User: The target is a D-2-hydroxyacid dehydrogenase from Actinomycetota, possibly just one domain of it. Where does this 68-residue minibinder sit on it?

Target sequence: MCKLRVLMTNEPRSYRETIALALEAARPQAHVIVAEPGALDPEVRRLSPRLVICSRATALVEAQVPVWLELYSEHGPDSTVSFAGQRSTVKGMELEDLIRIFDLTIDFALDAV

Starting binder: DIEEEFRRIIEEMEEYADNETVRRIVEIARNELEEYENEDDEDDEDRERFLRLLKMLKRIFERIKREQ

Modelled complex:
Amino acid sequence: MCKLRVLMTNEPRSYRETIALALEAARPQAHVIVAEPGALDPEVRRLSPRLVICSRATALVEAQVPVWLELYSEHGPDSTVSFAGQRSTVKGMELEDLIRIFDLTIDFALDAV
Amino acid sequence: DIEEEFRRIIEEMEEYADNETVRRIVEIARNELEEYENEDDEDDEDRERFLRLLKMLKRIFERIKREQ
């Protein structure tokens, strides 16, 4: 059974570490790697994560990551989700929403294989 | 009173510390609260990041309680 790699770079460290623990506990199929925001692009290249959670998506993330989430953009409470290139805005992102996005990422990954 | 709410959620979560995930989250939360309380000069961004963690902790705790 393969775990699906998730990369999370949101600040502060306590926030990304807490979400990583909660998501892995809720979904044992999730392997959540946490990293500093400055390591986002290198870690995307190294890990090829299927889901990226970050504060600001980079051109590399937009080009190479099938599902990415710009969680609580730098300017407000809105979040942007990109699923297979289809963007949407979500207000007030909750833990249950993150879990749902992960579940959808699994479904997308299964269809792509 | 954000700091008081943060302390309260930590205390409530400690009742479930048999769960290793809860124990690790509580440790993270305690360290964050200590760092926040020690800041001499808190700006709006620091406060917003602290609030995001607090809201996340509340949601995690609600999920843990639901699953007991």

Model: Its second and third helices cover a mostly helical site, spanning the target's Glu11 to Arg27 and Glu94 to Ile99. Hydrophobic side chains fill the middle, with charged ones around the rim. All structures and binding outcomes here are computed predictions, and none is a laboratory measurement.

User: What happens with E32A, L53M and R66Q together?

Model: The binder's Glu32 hydrogen-bonds to the target's Ser14, Leu53 rests against Ser14 and Thr18, and Arg66 forms a salt bridge with Glu96. This variant is predicted to bind far more weakly than the start. Ala32 only grazes Ser14, Met53 trades Thr18 for Tyr15, and Gln66 has no lasting contact. Losing polar links at both ends of the site may be responsible.

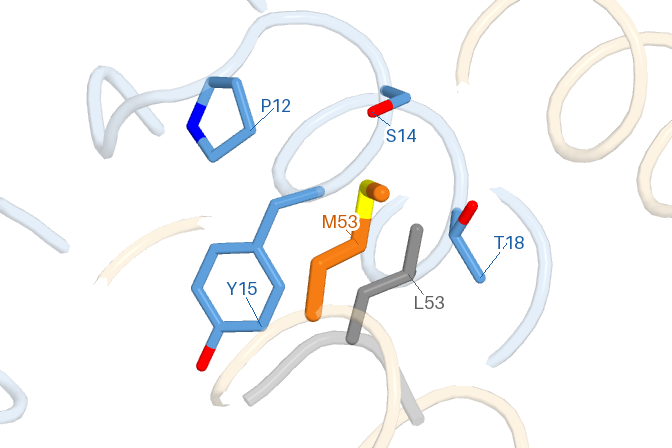
L53M beside the target's Ser14, Tyr15 and Thr18, with the old side chain gray, the new one orange and target residues blue. In every panel, a dashed line is a polar contact in that particular model; the description keeps to bonds found in a majority of the models.

User: And R24F, I28N and R63W?

Model: Arg24 lies against the target's Leu21, and Ile28 against Ser14 and Glu17. Arg63 pairs with the target's Glu96 and touches Ile99, close to the like-charged Arg27. The variant ranks far lower. It cannot be placed reliably on the target, so its contacts are unknown and no single replacement can be blamed.

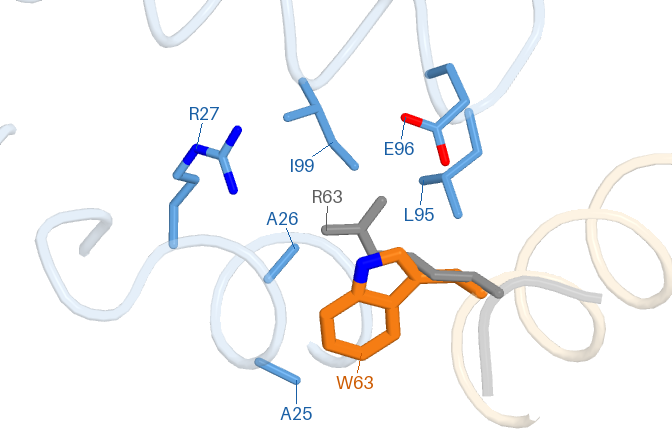
R63W near the target's Arg27, Glu96 and Ile99, with the variant laid onto the earlier design's pose.

User: How about T21F, R59H and R63T?

Model: The binder's Thr21 touches the target's Leu21 and Ala25, while Arg59 and Arg63 form salt bridges with Glu94 and Glu96. Predicted affinity is much lower, with no dependable binding arrangement. Removing both arginines while adding a bulky ring may be too disruptive.

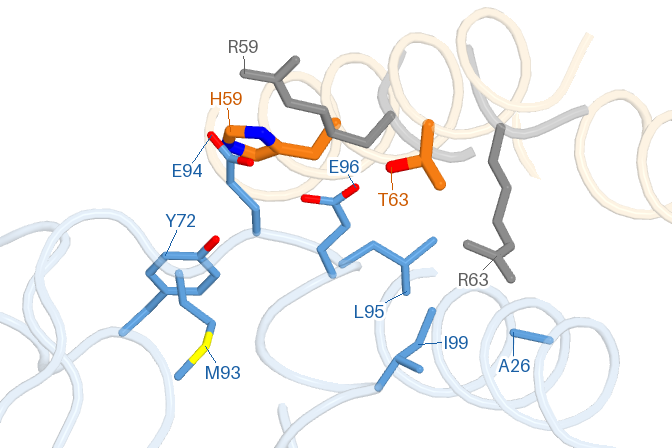
R63T and R59H near the target's Glu94, Leu95 and Glu96.

User: What does E67L do alone?

Model: Glu67, near the end of the binder's third helix, has no lasting contact with the target. The variant is inferior by the score. Leucine makes none either, so the contacts do not explain the drop.

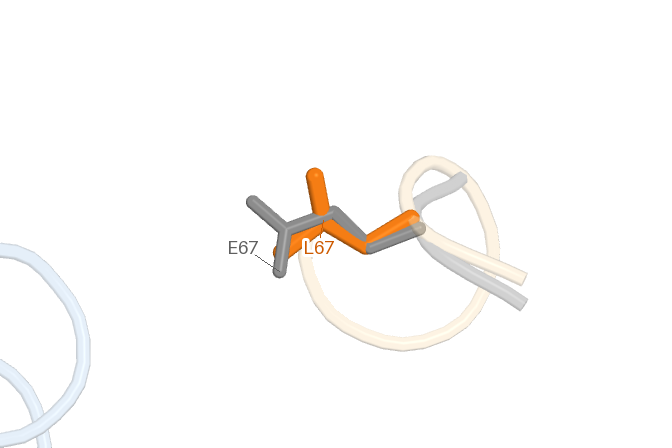
E67L, with no target residue close enough to be drawn.

User: What about R59Q?

Model: Arg59, in the third helix, lies along the target's Glu94 and pairs with its charge. This variant is predicted to bind more tightly and becomes the best design so far. Gln59 still rests against Glu94 and now hydrogen-bonds to the backbone of Leu95. Its shorter, neutral side chain appears to reach a partner worth more than an exposed salt bridge, which water weakens.

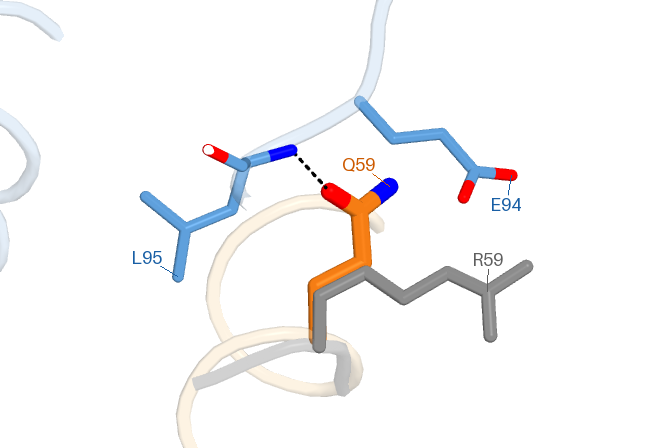
R59Q beside the target's Glu94 and Leu95.

User: With Gln59 carried forward, how does E32W fare?

Model: Glu32, in the second helix, touches and hydrogen-bonds to the target's Ser14. The variant ranks lower. Trp32 covers Pro12 and Ser14 without that bond, and the binder's Arg52 loses a hydrogen bond to the target's Glu11 backbone. Leu53 and Ile60 gain contact with the target's Tyr15 and Leu95, but the extra packing apparently fails to compensate.

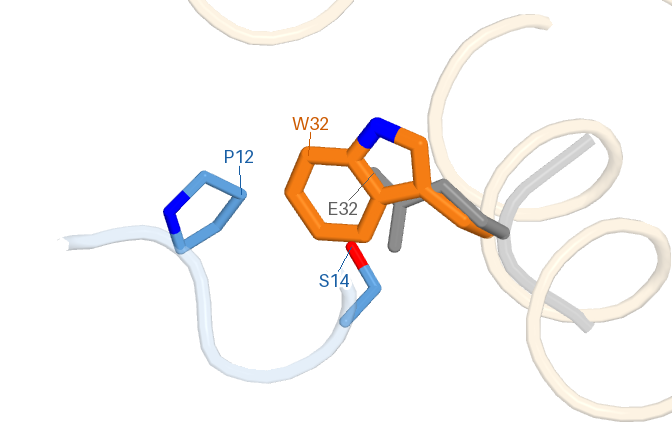
E32W beside the target's Pro12 and Ser14.

User: And R52Y?

Model: In the best design so far, Arg52 bonds to the target's Glu11 backbone and touches Tyr15 and Ser73. Predicted affinity is lower with tyrosine. It lies against the target's Tyr15 and Tyr72 without the hydrogen bond, while Leu53 gains contact with Tyr15 and Gln59 with Leu95. The rigid ring may fit this edge less comfortably.

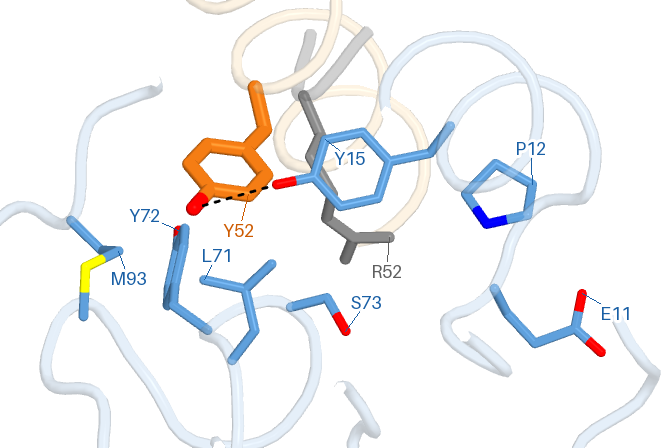
R52Y near the target's Glu11, Tyr15 and Tyr72.

User: What about R52L at the same position?

Model: It replaces the same arginine, with its links to the target's Glu11, Tyr15 and Ser73. The variant ranks about level, so Arg52 stays. Leucine also touches Tyr15 and Tyr72 and lacks the hydrogen bond. That bond therefore seems dispensable, and tyrosine's drawback is more likely its size or shape.

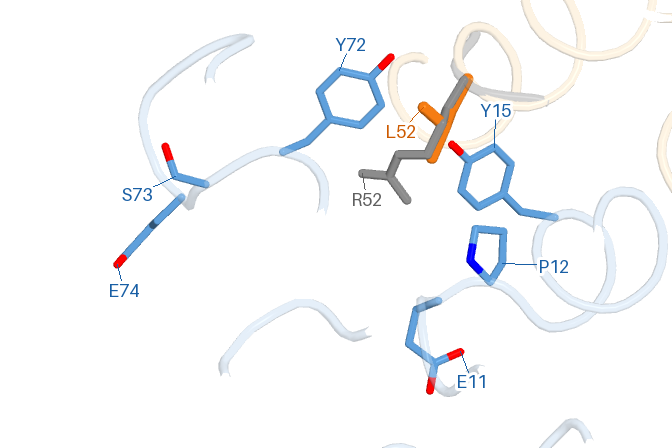
R52L near the target's Glu11, Tyr15 and Tyr72.

User: What comes of E32M, Q59G and R66L?

Model: Glu32, Gln59 and Arg66 make polar links to the target's Ser14, Leu95 backbone and Glu96, respectively. The variant is far inferior by the score, and its placement is uncertain. None of the new side chains can supply those links, and glycine may also loosen the helix.

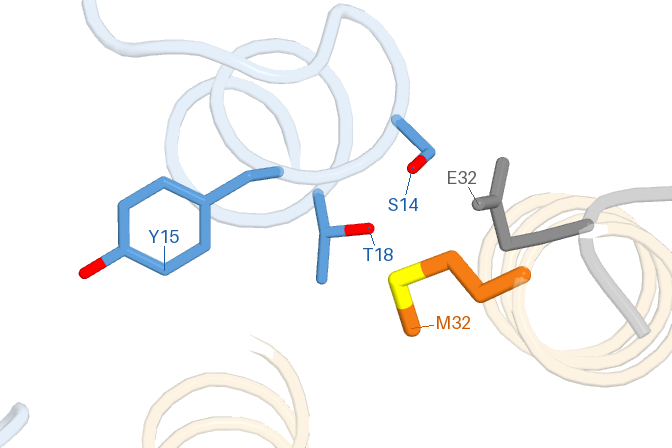
E32M near the target's Ser14, Tyr15 and Thr18.

User: And I25R, E48D and Q59E?

Model: The binder's Ile25 sits against the target's Thr18 and Leu21, Glu48 grazes Ser73, and Gln59 bonds to the Leu95 backbone. Predicted binding is much weaker, and no trustworthy complex emerges. Plausibly, arginine brings a charge into a hydrophobic patch while Glu59 repels the target's Glu94, but these effects cannot be separated.

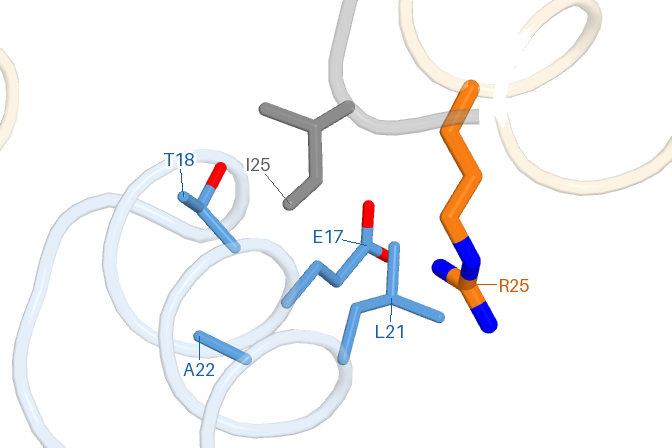
I25R near the target's Thr18 and Leu21, with the variant laid onto the earlier design's pose.

User: How do T21S, R63H and R66E turn out?

Model: Thr21 touches the target's Leu21 and Ala25, and both arginines pair with Glu96. This variant ranks lower. Ser21 only brushes threonine's partners. His63 touches the target's Ala26 and Leu95 and hydrogen-bonds to Glu96, but Glu66 puts a negative charge beside that same glutamate. Turning attraction into repulsion probably contributes.

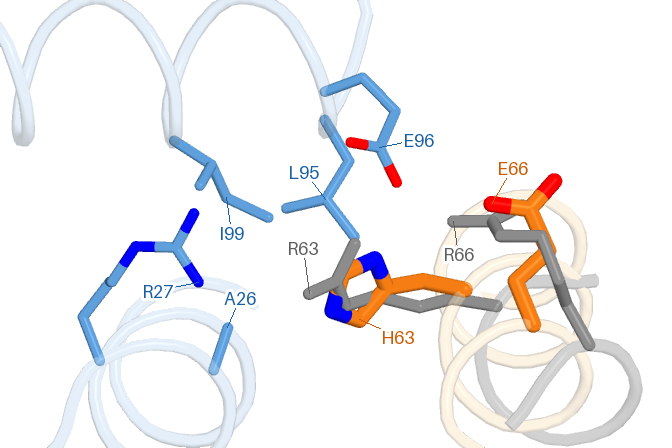
R63H and R66E near the target's Ala26, Leu95 and Glu96.

User: What about T21A, N31R and D43S?

Model: Of these binder residues, only Thr21 holds contact with the target, at Leu21 and Ala25. Predicted affinity is essentially unchanged, and the replacements are not kept. Ala21 touches both partners faintly, while Arg31 and Ser43 stay clear of the interface. A smaller side chain seems tolerable at position 21, at least in this combination.

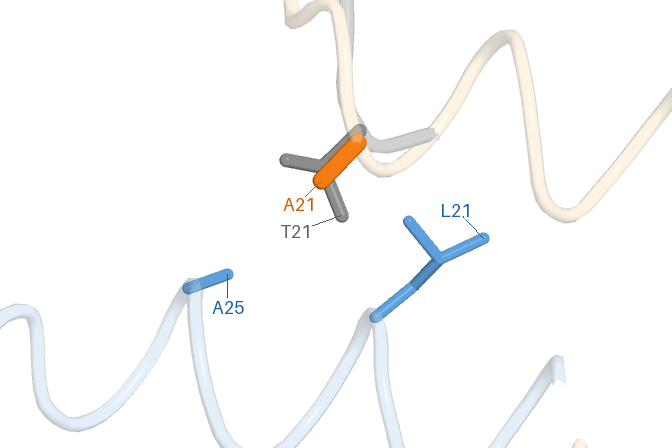
T21A beside the target's Leu21 and Ala25.

User: And T21G by itself?

Model: This removes the side chain that meets the target's Leu21 and Ala25. The variant is predicted to bind more weakly, with only a trace of contact to Leu21 left. Alanine retains a methyl group and favors helices, so glycine may cost both packing and rigidity in the second helix.

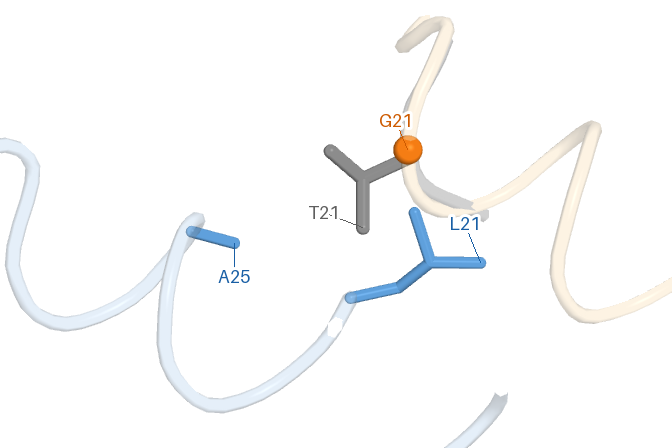
T21G beside the target's Leu21 and Ala25.

User: What do I25A, R52M and R66K do?

Model: Ile25 covers the target's Thr18 and Leu21, Arg52 meets Glu11, Tyr15 and Ser73, and Arg66 pairs with Glu96. The variant ranks far lower. Ala25 in the binder hardly reaches the target's Leu21, and Thr21 loses its hold there too. Met52 touches the target's Tyr15 and Tyr72, and Gln59 gains packing with Leu95, but Lys66 does not sustain the salt bridge. Since leucine is tolerated at 52, the other two replacements are likelier causes.

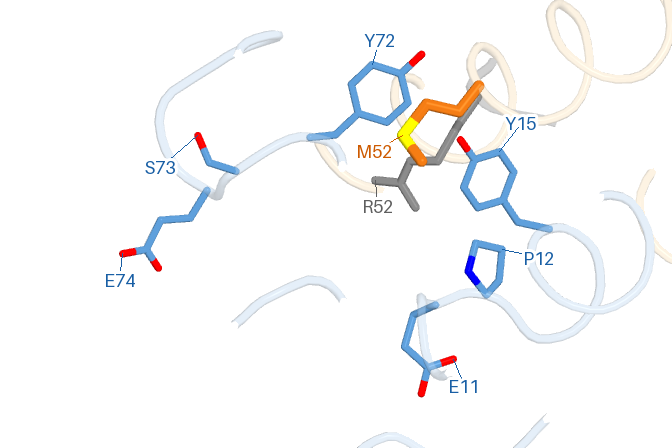
R52M near the target's Glu11, Tyr15 and Tyr72.

User: How does I60V compare?

Model: Ile60, in the third helix, rests against the target's Ala22. The two designs are about equal by the score, so isoleucine stays. Valine lightly touches the target's Thr18, Ala22 and Leu95. It is still branched and hydrophobic, which may be enough here.

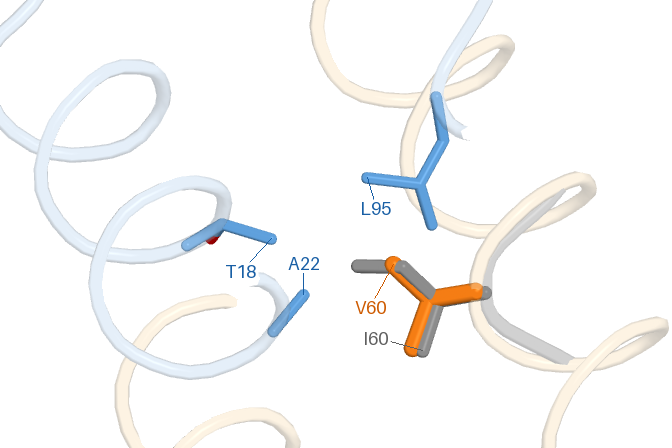
I60V among the target's Thr18, Ala22 and Leu95.

User: And I25T, Q59L and R63K?

Model: Ile25 lies against the target's Thr18 and Leu21, Gln59 bonds to the Leu95 backbone, and Arg63 meets Glu96 and Ile99. Predicted affinity is far lower, and the binder's position is unresolved. Threonine offers less hydrophobic surface and leucine cannot make glutamine's hydrogen bond, so either could contribute, as could the lysine.

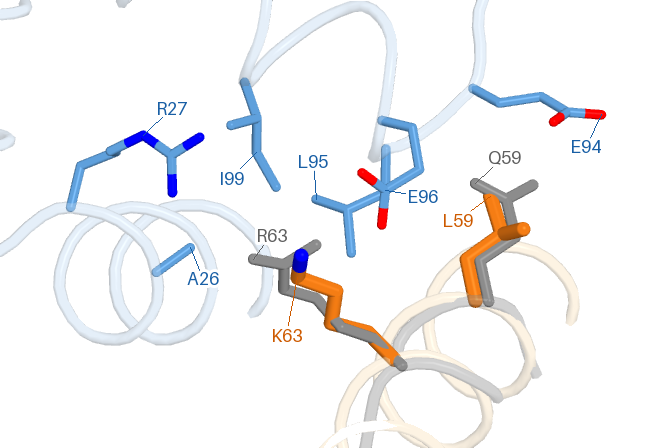
R63K and Q59L near the target's Glu94, Leu95 and Glu96, with the variant laid onto the earlier design's pose.

User: What about R24D, E32L and E48H?

Model: Arg24 leans against the target's Leu21, Glu32 bonds to Ser14, and Glu48 skims Ser73. This variant is much inferior by the score and has no reliable docking arrangement. Aspartate lacks arginine's long carbon chain and leucine cannot bond to serine, though neither explanation is tested alone.

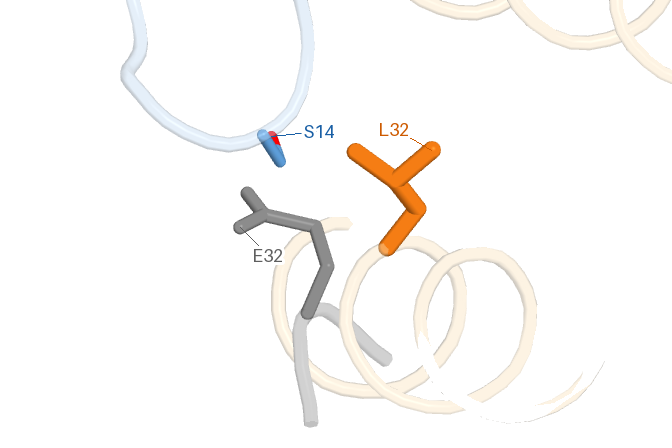
E32L beside the target's Ser14.

User: How do R49D, E62R and E67L fare together?

Model: Arg49 touches the target's Pro12, while Glu62 and Glu67 have no lasting target contact. The variant ranks higher and becomes the best design so far, carrying all three forward. Asp49 still touches Pro12, Arg62 just reaches the target's Glu94, and Leu67 remains off the interface. A positive charge near Glu94 might help, but the contacts explain little. No replacement can be credited individually, and E67L alone ranks lower on the starting design.

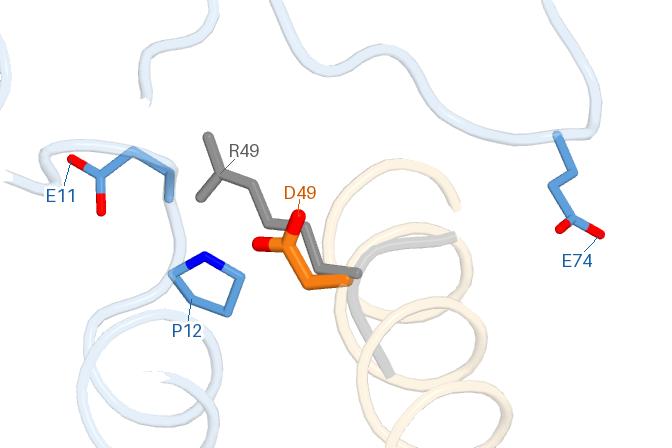
R49D near the target's Glu11, Pro12 and Glu74.

User: And E32A, L51F and R63Q on that design?

Model: Glu32 bonds to the target's Ser14, Arg63 meets Glu96 and Ile99, and Leu51 has no lasting target contact. The variant is predicted to bind more weakly. Ala32 only brushes Ser14, Gln63 grazes the target's Leu95 and Glu96, and Phe51 stays off the interface. The lost hydrogen bond and salt bridge are plausible causes.

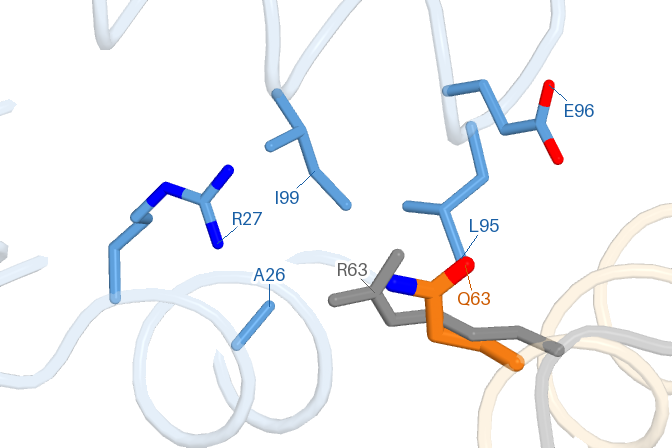
R63Q near the target's Arg27, Leu95 and Glu96.

User: Which design is best overall?

Model: The one carrying R49D, R59Q, E62R and E67L. It ranks far higher than the start, and its interface is predicted with confidence.

Final binder: DIEEEFRRIIEEMEEYADNETVRRIVEIARNELEEYENEDDEDDEDREDFLRLLKMLKQIFRRIKRLQ

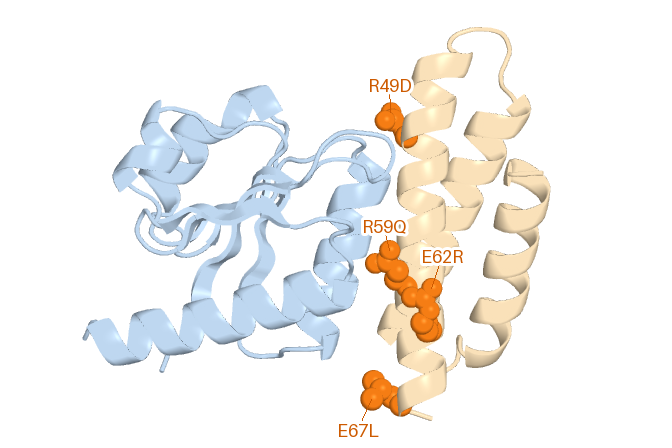
The whole final complex, with the target pale blue, the binder pale orange and the side chains that differ from the start as orange spheres.

User: So what does this target want from a binder?

Model: The predictions favor a hydrophobic center, with the binder's Ile25, Ile28, Leu53, Met56 and Ile60 against the target helix from Ser14 to Ala22. Met56 also reaches the target's Leu95, though it is never varied. Valine is tolerated at 60. Beside this center, the binder's Arg24 and a small residue at 21, threonine or perhaps alanine, cover the target's Leu21.

At the rim, they favor glutamine at 59 to bond with the target's Leu95 backbone, the clearest single gain. They also favor glutamate at 32 for the target's Ser14, arginines at 63 and 66 for Glu96, and arginine or leucine at 52 against Tyr15.

They disfavor glycine at 21, tryptophan at 32 and tyrosine at 52. Small or polar residues at 25, and giving up the arginines facing the target's Glu96, also look best avoided, although that evidence comes only from combined replacements.